The target is ribosomal protein S18-alanine N-acetyltransferase from an Armatimonadota bacterium.

Target sequence: MIFTDFIAEPIRVSLDEITIRTMRASDIETVAKLQRESFSKVETWSPQSYVTELANKSAAYLVAVHQERVVGFGGIWTVMDEVHITIIGVSLAYRGNKIGDLLLSELLIASWGMGATRATLEVRETNDAAQKLYRKYGFIHVAIRKAYYSDNGENADILWINDMLDPAWRDLFARNRAALGRE

Starting minibinder sequence: MKKIDKEQFEQIAALAELAKDNYQYVGVAYRVGELLEEEAETNKDDDPEYAERLLKLAAELKAEAERYEKEQ

A model of the two together, with the target as the first chain:
């Protein structure tokens, strides 16, 4: 079956209409739906893992909310001094409003409170939008994990931020926040 | 950096369980396993029991990544 995009135009919103908050158990059903909408089956979390993750002090999960509706989500793990961005998803209807950008920036801030000074993630080599977003935040390519995604045998690019305490990186981050209307 | 405490060990061990059912955690499990190995090396002379616990957990995490690669 070929998936067609039935969404004519994305909903246009200002980021000041978007609230970022901690994910709650009551958000899990909506988050699972958003994840199925945006990710392949091999990238989709099992229902049981969400409950475990919300109790996990090594993890943090955020949602983006518009008019009381969850329209985006993201998650991190921080162990020792390194944060791993595990997932960022935005409702198809809300794409193009920089909500993924906002979520990423808020996840990185959360990671600082968890002791992180370095960041890492995996991303499909063909995911141009995500690749551009991560490079905008100073993620650099350090490796390829071959045939990482089992659905089509696609490689993962491994991206790092080596030092979030580096003044040049902090200046970049501050400029990105200012461009979003945030501090 | 402060040593990993009991609660943190339990939370990281839960990552190995998550990786069994959720492909997205395979990369996280592998990377955390690497971090635990580095921490173990740093502590192996000063606290060999702690280092051994880290290596055991790291092996569990990395085994999940290897399983996925072989089964996919």
């Amino acid at each position: 079956m070929i998936f067609t995009d039935f969404i004519a135009e994305p909903i246009r919103v200002s980021l000041d209409e978007i609230t970022i908050r901690t994910m709650r158990a009551s958000d899990i059903e909506t988050v699972a739906k958003l994840q199925r909408e945006s990710f392949s089956k091999v990238e989709t979390w099992s229902p049981q893992s969400y409950v475990t993750e919300l109790a996990n002090k090594s993890a943090a999960y955020l949602v983006a909310v518009h008019q009381e509706r969850v329209v985006g989500f993201g998650g991190i793990w921080t162990v020792m001094d390194e944060v791993h961005i595990t997932i960022i998803g935005v409702s198809l209807a809300y794409r193009g409003n920089k909500i993924g950008d906002l979520l990423l920036s808020e996840l990185l801030i959360a990671s600082w409170g968890m002791g992180a000074t370095r960041a890492t993630l995996e991303v499909r080599e063909t995911n141009d939008a995500a690749q551009k977003l991560y490079r905008k935040y100073g993620f650099i390519h350090v490796a390829i994990r071959k045939a990482y995604y089992s659905d089509n045998g696609e490689n993962a690019d491994i991206l790092w931020i080596n030092d979030m305490l580096d003044p040049a990186w902090r200046d970049l981050f501050a400029r990105n926040r200012a461009a979003l209307g945030r501090e | 950096m402060k040593k990993i405490d009991k609660e943190q060990f339990e939370q990281i061990a839960a990552l190995a369980e998550l990786a069994k059912d959720n492909y997205q955690y395979v990369g996280v499990a592998y990377r955390v396993g690497e971090l635990l190995e580095e921490e173990a090396e740093t502590n192996k002379d000063d606290d060999p029991e702690y280092a051994e616990r880290l290596l055991k957990l790291a092996a569990e995490l990395k085994a999940e990544a290897e399983r996925y690669e072989k089964e996919q």

All structures and outcomes described here are model predictions, and none has been checked by experiment.

## Mutant 1: V32F/L35F/L36F

V32F/L35F/L36F reduces predicted binding relative to the starting design, which serves as the current lead. All three positions lie in binder helix 2. F32 keeps the valine's contact with target V79, and F36 now reaches V79 too. F35 still rests on target M80 but loses the leucine's contact with E82. Three aromatic rings may crowd this patch, though their effects cannot be separated.

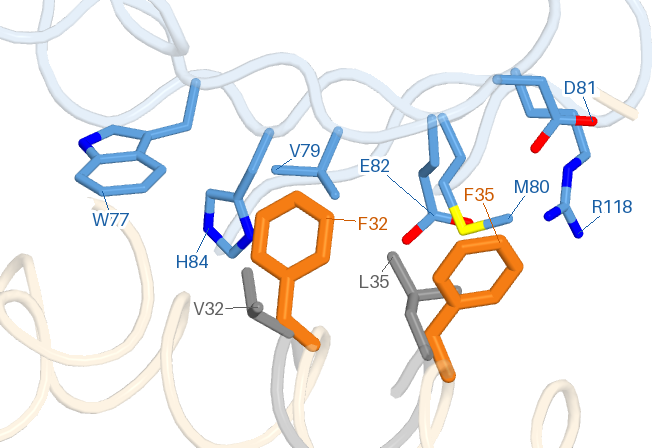
L35F and V32F near target V79, M80 and E82, with old side chains gray, new ones orange and target residues blue. Here and below, any dashes link polar atoms that lie close in one sampled model; the text counts only contacts that most of the models share.

## Mutant 2: Q24N

With Q24N, predicted binding is unchanged. In helix 2, binder Q24 lies against target W45, whereas the shorter asparagine touches target E43 and hydrogen-bonds to its backbone. The two arrangements appear roughly equivalent, and the lead keeps glutamine.

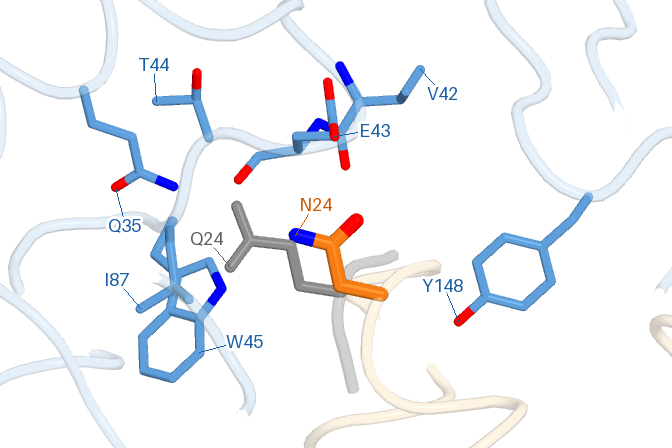
Q24N with target E43, T44 and W45.

## Mutant 3: Q11Y/L15V

The helix 1 mutant Q11Y/L15V underperforms in silico. Binder Q11 contacts target K57 and hydrogen-bonds to the side chain and backbone of S58. Tyrosine gives this up and rests on target N56, while binder V15 still meets target W77 with a smaller side chain. Lost hydrogen bonds or a looser hydrophobic fit could each contribute.

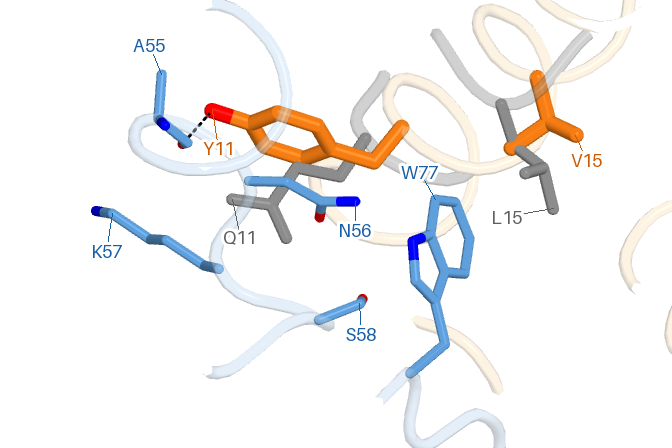
Q11Y and L15V beside target N56, K57, S58 and W77.

## Mutant 4: I12Q

Predicted affinity falls sharply with I12Q. Binder I12, in helix 1, makes a hydrophobic contact with V79 on a target strand. The mutant has no reliable bound model, so its contacts are unknown, but a polar amide is plausibly a poor partner for that valine.

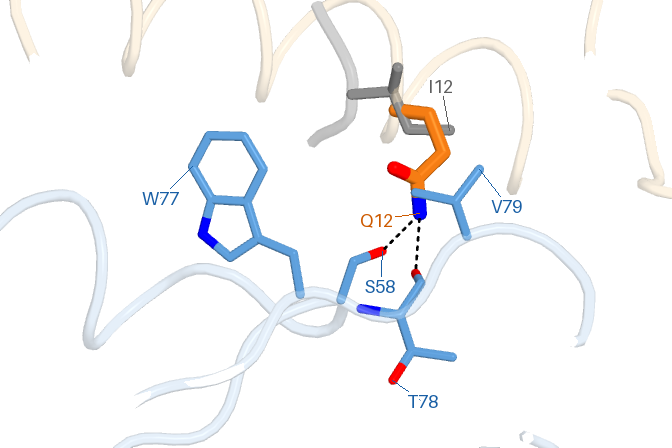
I12Q near target W77, T78 and V79.

## Mutant 5: Y25K

Y25K leaves predicted binding about where it was. Binder Y25, in helix 2, lies against target W45 and E53 and hydrogen-bonds to E53. Lysine touches both, forms a salt bridge with E53 and also reaches W77, while binder N22 gains a hydrogen bond to target W45. Either side chain seems able to serve the glutamate, and tyrosine stays.

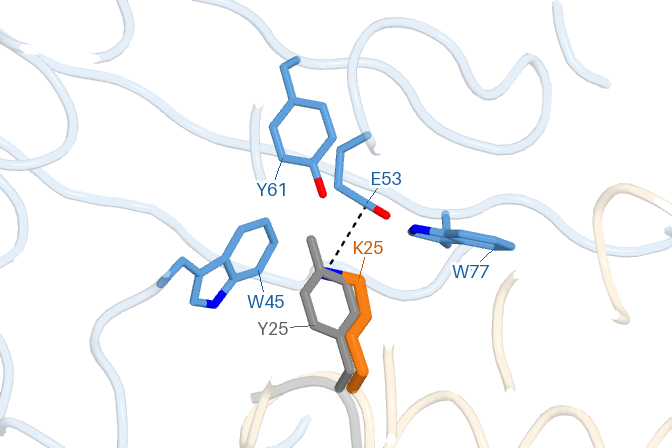
Y25K among target W45, E53, Y61 and W77.

## Mutant 6: I12S

I12S greatly reduces predicted binding. Serine removes most of the nonpolar bulk that binder I12 sets against target V79, and no dependable pose emerges. Since both a small and a longer polar residue do badly, this position probably needs hydrophobic character, for the contact itself or to hold the binder's helices in place.

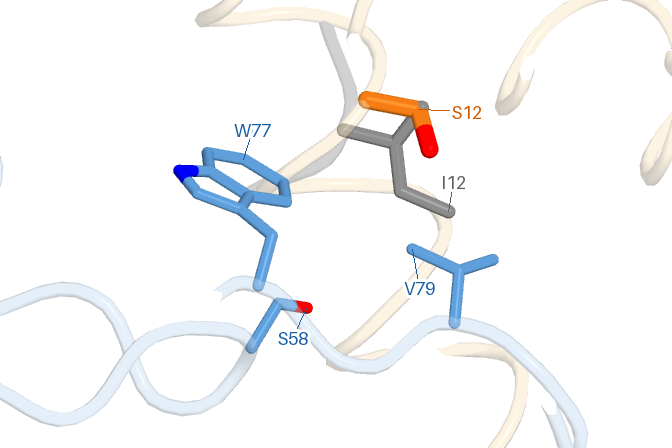
I12S, overlaid on the earlier design's pose, with target S58, W77 and V79.

## Mutant 7: Y23I/Y30E/R31H

Predicted affinity holds steady with Y23I/Y30E/R31H, all in helix 2, and the lead stays as it is. Binder I23 remains against target Y148 and Y149, trades V42 for E43, and hydrogen-bonds to Y148 through its own backbone. E30 adds a salt bridge to the tyrosine's contact with target R145.

Binder H31 gives up the arginine's salt bridge with target E82 but escapes the like charge of R118. It touches target H84 and T120 and hydrogen-bonds to E122 and R145. Gains and losses may cancel.

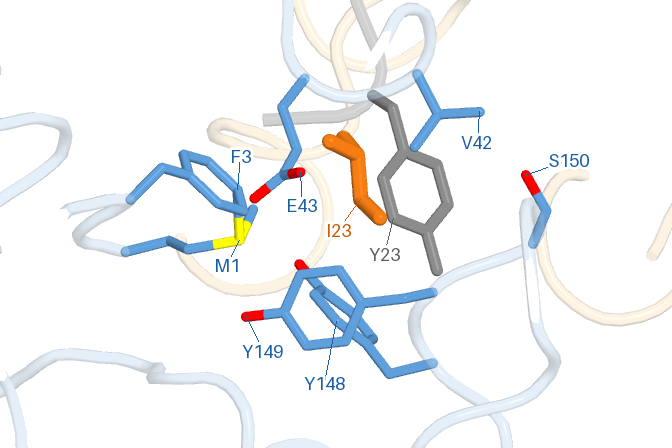
Y23I beside target V42, E43, Y148 and Y149.

## Mutant 8: E69D

E69D makes no appreciable difference to predicted binding and is not kept. Binder E69, in helix 3, has no consistent target contact, and aspartate only grazes target R145. Shortening a peripheral side chain while keeping its charge would be expected to matter little.

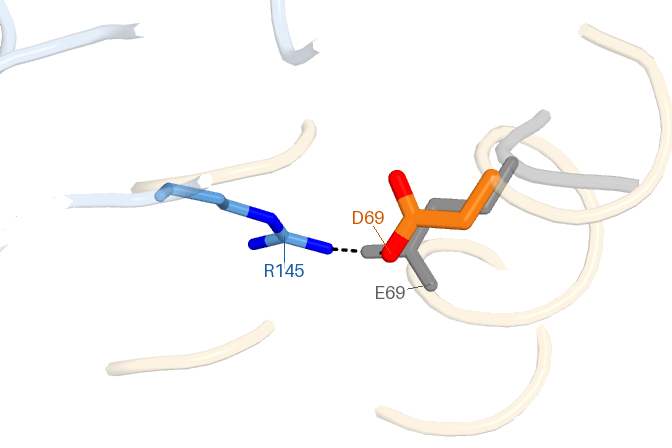
E69D near target R145.

## Mutant 9: L18Y/V28H

L18Y/V28H underperforms the current lead in silico. In helix 1, binder L18 only brushes target E53 and W77, whereas tyrosine settles against T52 and W77. In helix 2, H28 keeps the valine's contacts with target W77 and H84 and adds T86. These fuller contacts do not explain the decline.

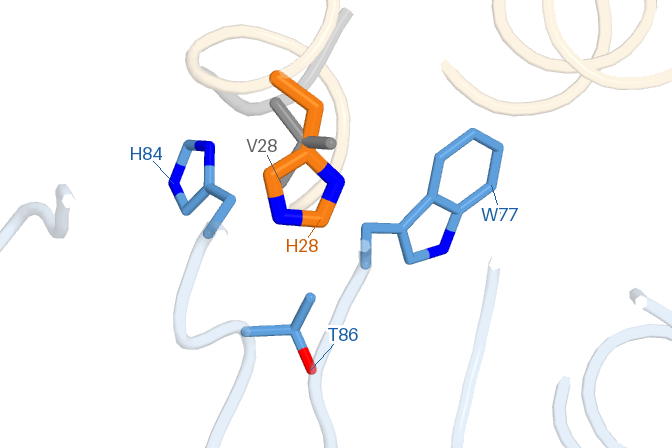
V28H facing target W77, H84 and T86.

## Mutant 10: I12F/G27I/V28H

Predicted binding is reduced by I12F/G27I/V28H, and the complex cannot be modelled with confidence. In the lead, binder I12 meets target V79, the backbone of G27 in helix 2 hydrogen-bonds to target Y148, and V28 rests on target W77 and H84. Every mutation adds bulk, so crowding is plausible, but no single one can be blamed.

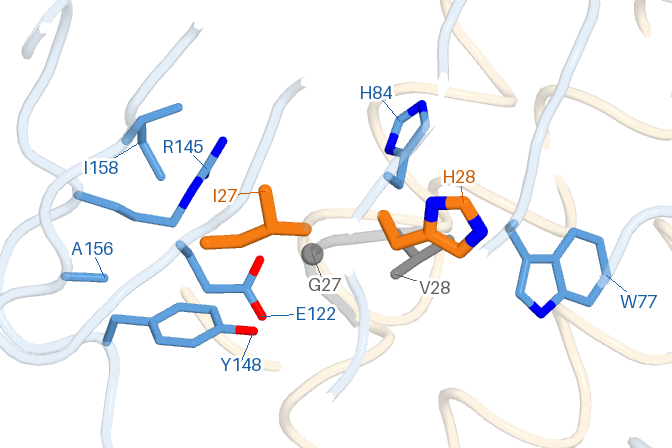
V28H and G27I near target W77, H84, E122 and Y148.

## Mutant 11: R31H/V32M

R31H/V32M performs on a par with the lead in silico and is not carried forward. Binder H31 replaces the salt bridge to target E82 with a hydrogen bond, avoids the like charge of R118, and touches T120 and W160. Binder M32 keeps target V79 and extends to W77. With both R31H mutants neutral, a full positive charge seems dispensable here.

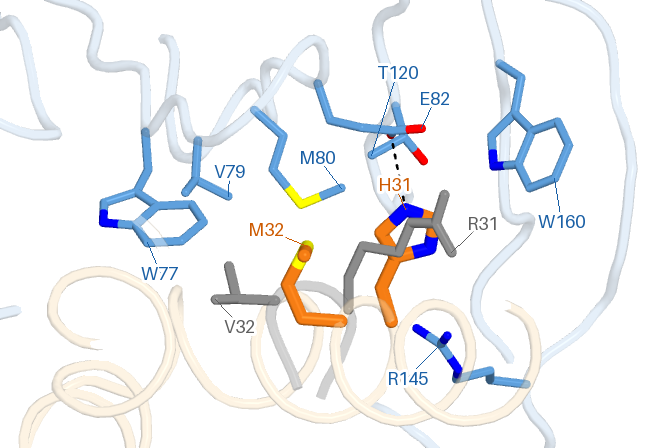
R31H and V32M with target W77, V79, E82, T120 and W160.

## Mutant 12: Q11F/Y23H/L35Y

Q11F/Y23H/L35Y causes a large fall in predicted affinity, leaving no trustworthy pose. The mutations affect separate sites: binder Q11 at target K57 and S58, Y23 at target V42, Y148 and Y149, and L35 at target M80 and E82. Phenylalanine cannot reproduce the glutamine's hydrogen bonds to S58, but the other changes may matter as much.

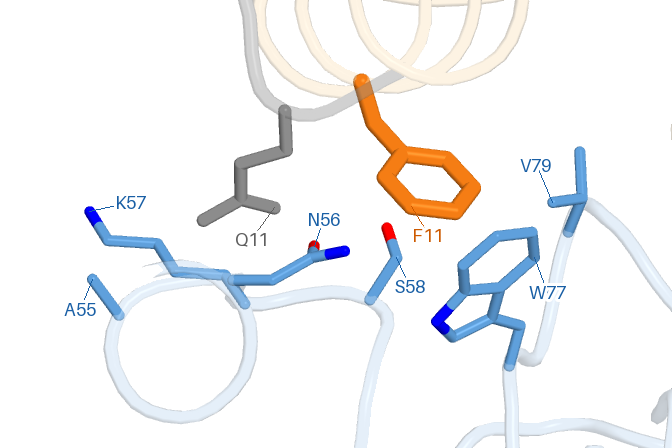
Q11F near target N56, K57 and S58.

## Mutant 13: L15I/G27H

Predicted affinity falls with L15I/G27H. Binder I15 retains the leucine's contact with target W77. H27 reaches target E122 and I158, but the backbone hydrogen bond from G27 to target Y148 disappears. Glycine may let helix 2 approach that loop closely, although neither mutant at this position isolates the effect.

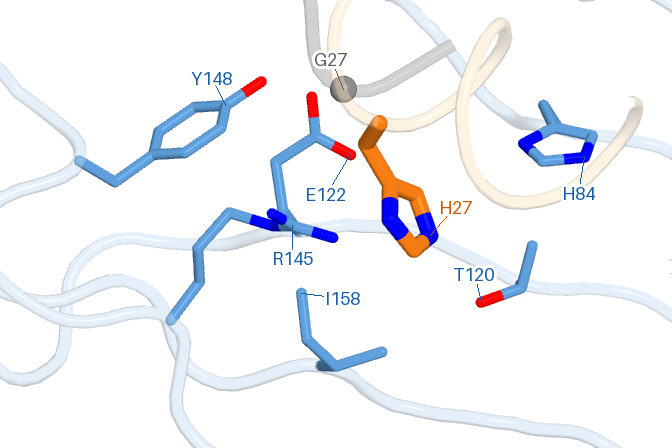
G27H among target E122, Y148 and I158.

## Mutant 14: V28R/V32T

V28R/V32T improves predicted binding and becomes the current lead. Binder R28 keeps the valine's contacts with target W77 and H84, adds T86, and forms a salt bridge with E53 on a target helix. T32 only skims target W77 and V79, where valine rested on V79. Binder E69 also gains a salt bridge with target R145.

Arginine can lie along the target's strands and still deliver a charge to E53, an interaction not seen with H28. This is a likely source of the gain, though neither mutation is tested alone.

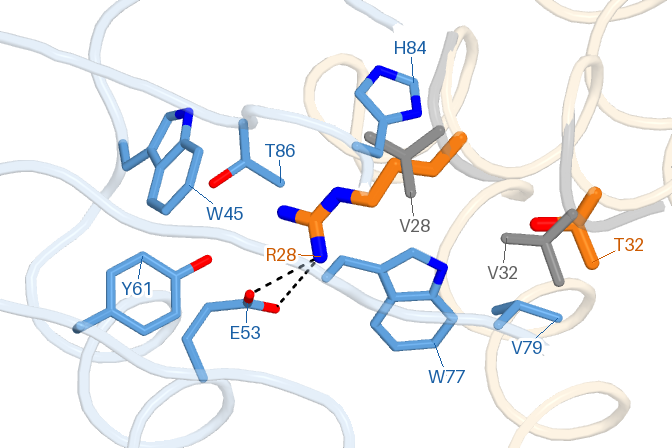
V28R and V32T with target E53, W77, V79, H84 and T86.

## Mutant 15: Y23Q

Y23Q outperforms the V28R/V32T lead in silico and replaces it. In that lead, binder Y23 makes only glancing contact with target V42, Y148 and Y149. Glutamine hydrogen-bonds to target S150 and the backbone of Y148, so a flexible amide appears to suit this loop better than a loosely seated ring. The gain comes despite the loss of the salt bridge between binder E69 and target R145.

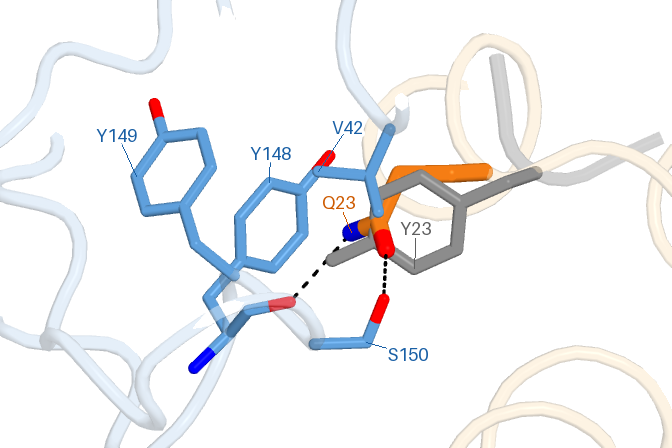
Y23Q beside target Y148, Y149 and S150.

## Mutant 16: Q11R

Q11R reduces predicted binding. In the current lead, binder Q11 hydrogen-bonds to target N56 and S58. Arginine keeps the bond to S58, loses the one to N56, and lies against K57. The missing bond or the neighbouring positive charge may account for the cost.

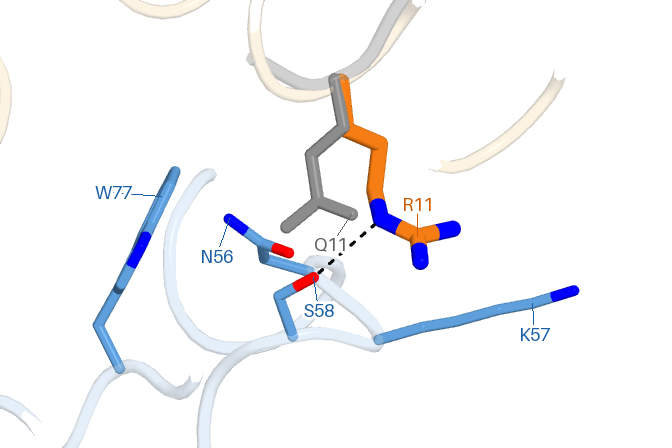
Q11R with target N56, K57 and S58.

## Mutant 17: L15D/Q24E

With L15D/Q24E, predicted affinity falls steeply and no reliable pose remains. In the lead, binder L15 rests on target W77, and Q24 both touches and hydrogen-bonds to target W45. The mutant puts an acid at each tryptophan site, in the vicinity of target E53. Burying charge or repelling E53 could be responsible, and the two mutations cannot be told apart.

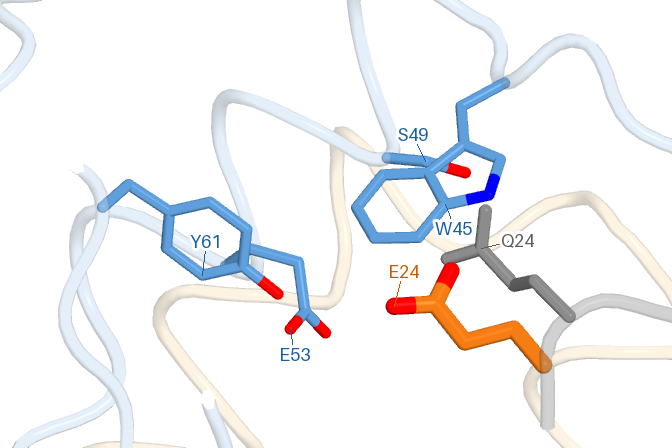
Q24E, superimposed on the earlier design's pose, with target W45, S49, E53 and Y61.

## Mutant 18: Q11R/Y30M/E69L

Predicted affinity rises with Q11R/Y30M/E69L, which becomes the current lead. Binder R11 hydrogen-bonds to target S58 but loses the glutamine's bond to N56. M30 lies against target R145, as tyrosine did. L69 packs against target Y148, whereas glutamate only brushed R145 and Y148.

Because Q11R alone underperforms on the same lead, the gain probably comes from Y30M, E69L or both. Leucine against the Y148 ring is a plausible contributor.

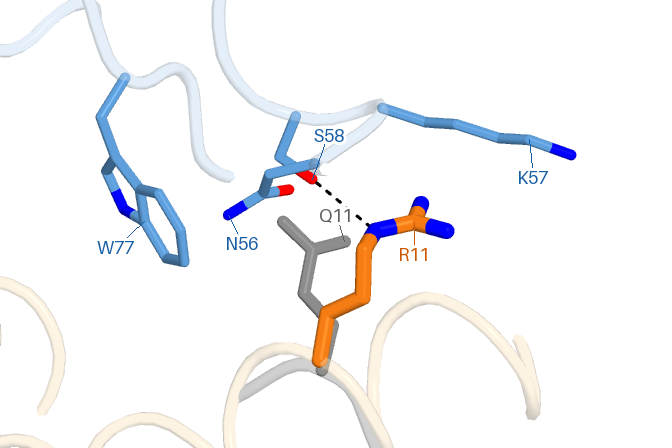
Q11R near target N56, K57, S58 and W77.

## What the target wants from a binder

The best design overall is mutant 18, which carries Q11R/Y23Q/V28R/Y30M/V32T/E69L. It far outperforms the starting design in silico and has a confidently modelled interface.

Final sequence: MKKIDKEQFERIAALAELAKDNQQYVGRAMRTGELLEEEAETNKDDDPEYAERLLKLAAELKAEAERYLKEQ

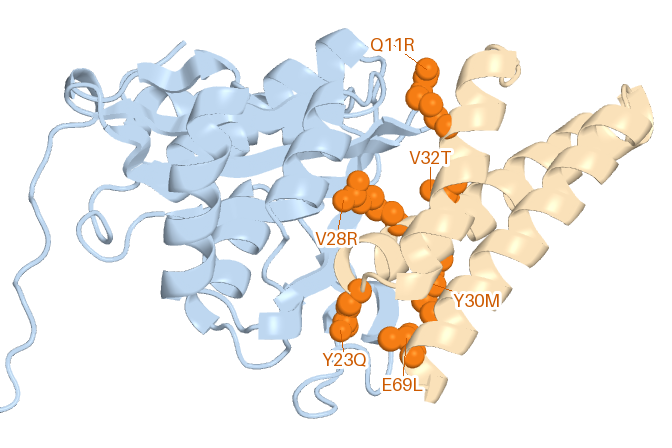
The final complex, with the target pale blue, the binder pale orange and side chains that differ from the start shown as orange spheres.

The predictions favor a hydrophobic helix 1 face toward target W77 and V79. Binder I12 is the clearest requirement, since polar replacements are very costly, even though it is not among the final model's contacts. Leucine is the safest choice at binder position 15, against W77. Position 11 appears to need a hydrogen-bonding partner for target S58, with glutamine beating arginine in the direct comparison.

Along helix 2, the predictions favor Q23 for bonding to the target's Y148–S150 loop, a neutral amide at 24, and tyrosine or lysine at 25 for target E53. G27 preserves a backbone bond to Y148, and R28, introduced together with T32, spans the target's strands to reach E53. Binder M30 and L69 supply nonpolar contacts to target R145 and Y148, while position 31 tolerates arginine or histidine.

Binder M1, I4, L35 and E39 cover target M80, and binder E34 and E38 pair with target R145 and R118. Of these, only L35 is varied, and never alone.

The predictions argue against polar residues at binder position 12. On the weaker evidence of combined mutations, they also disfavor acids at 15 and 24, aromatics at 11 and 35, bulk at 27 and histidine at 28.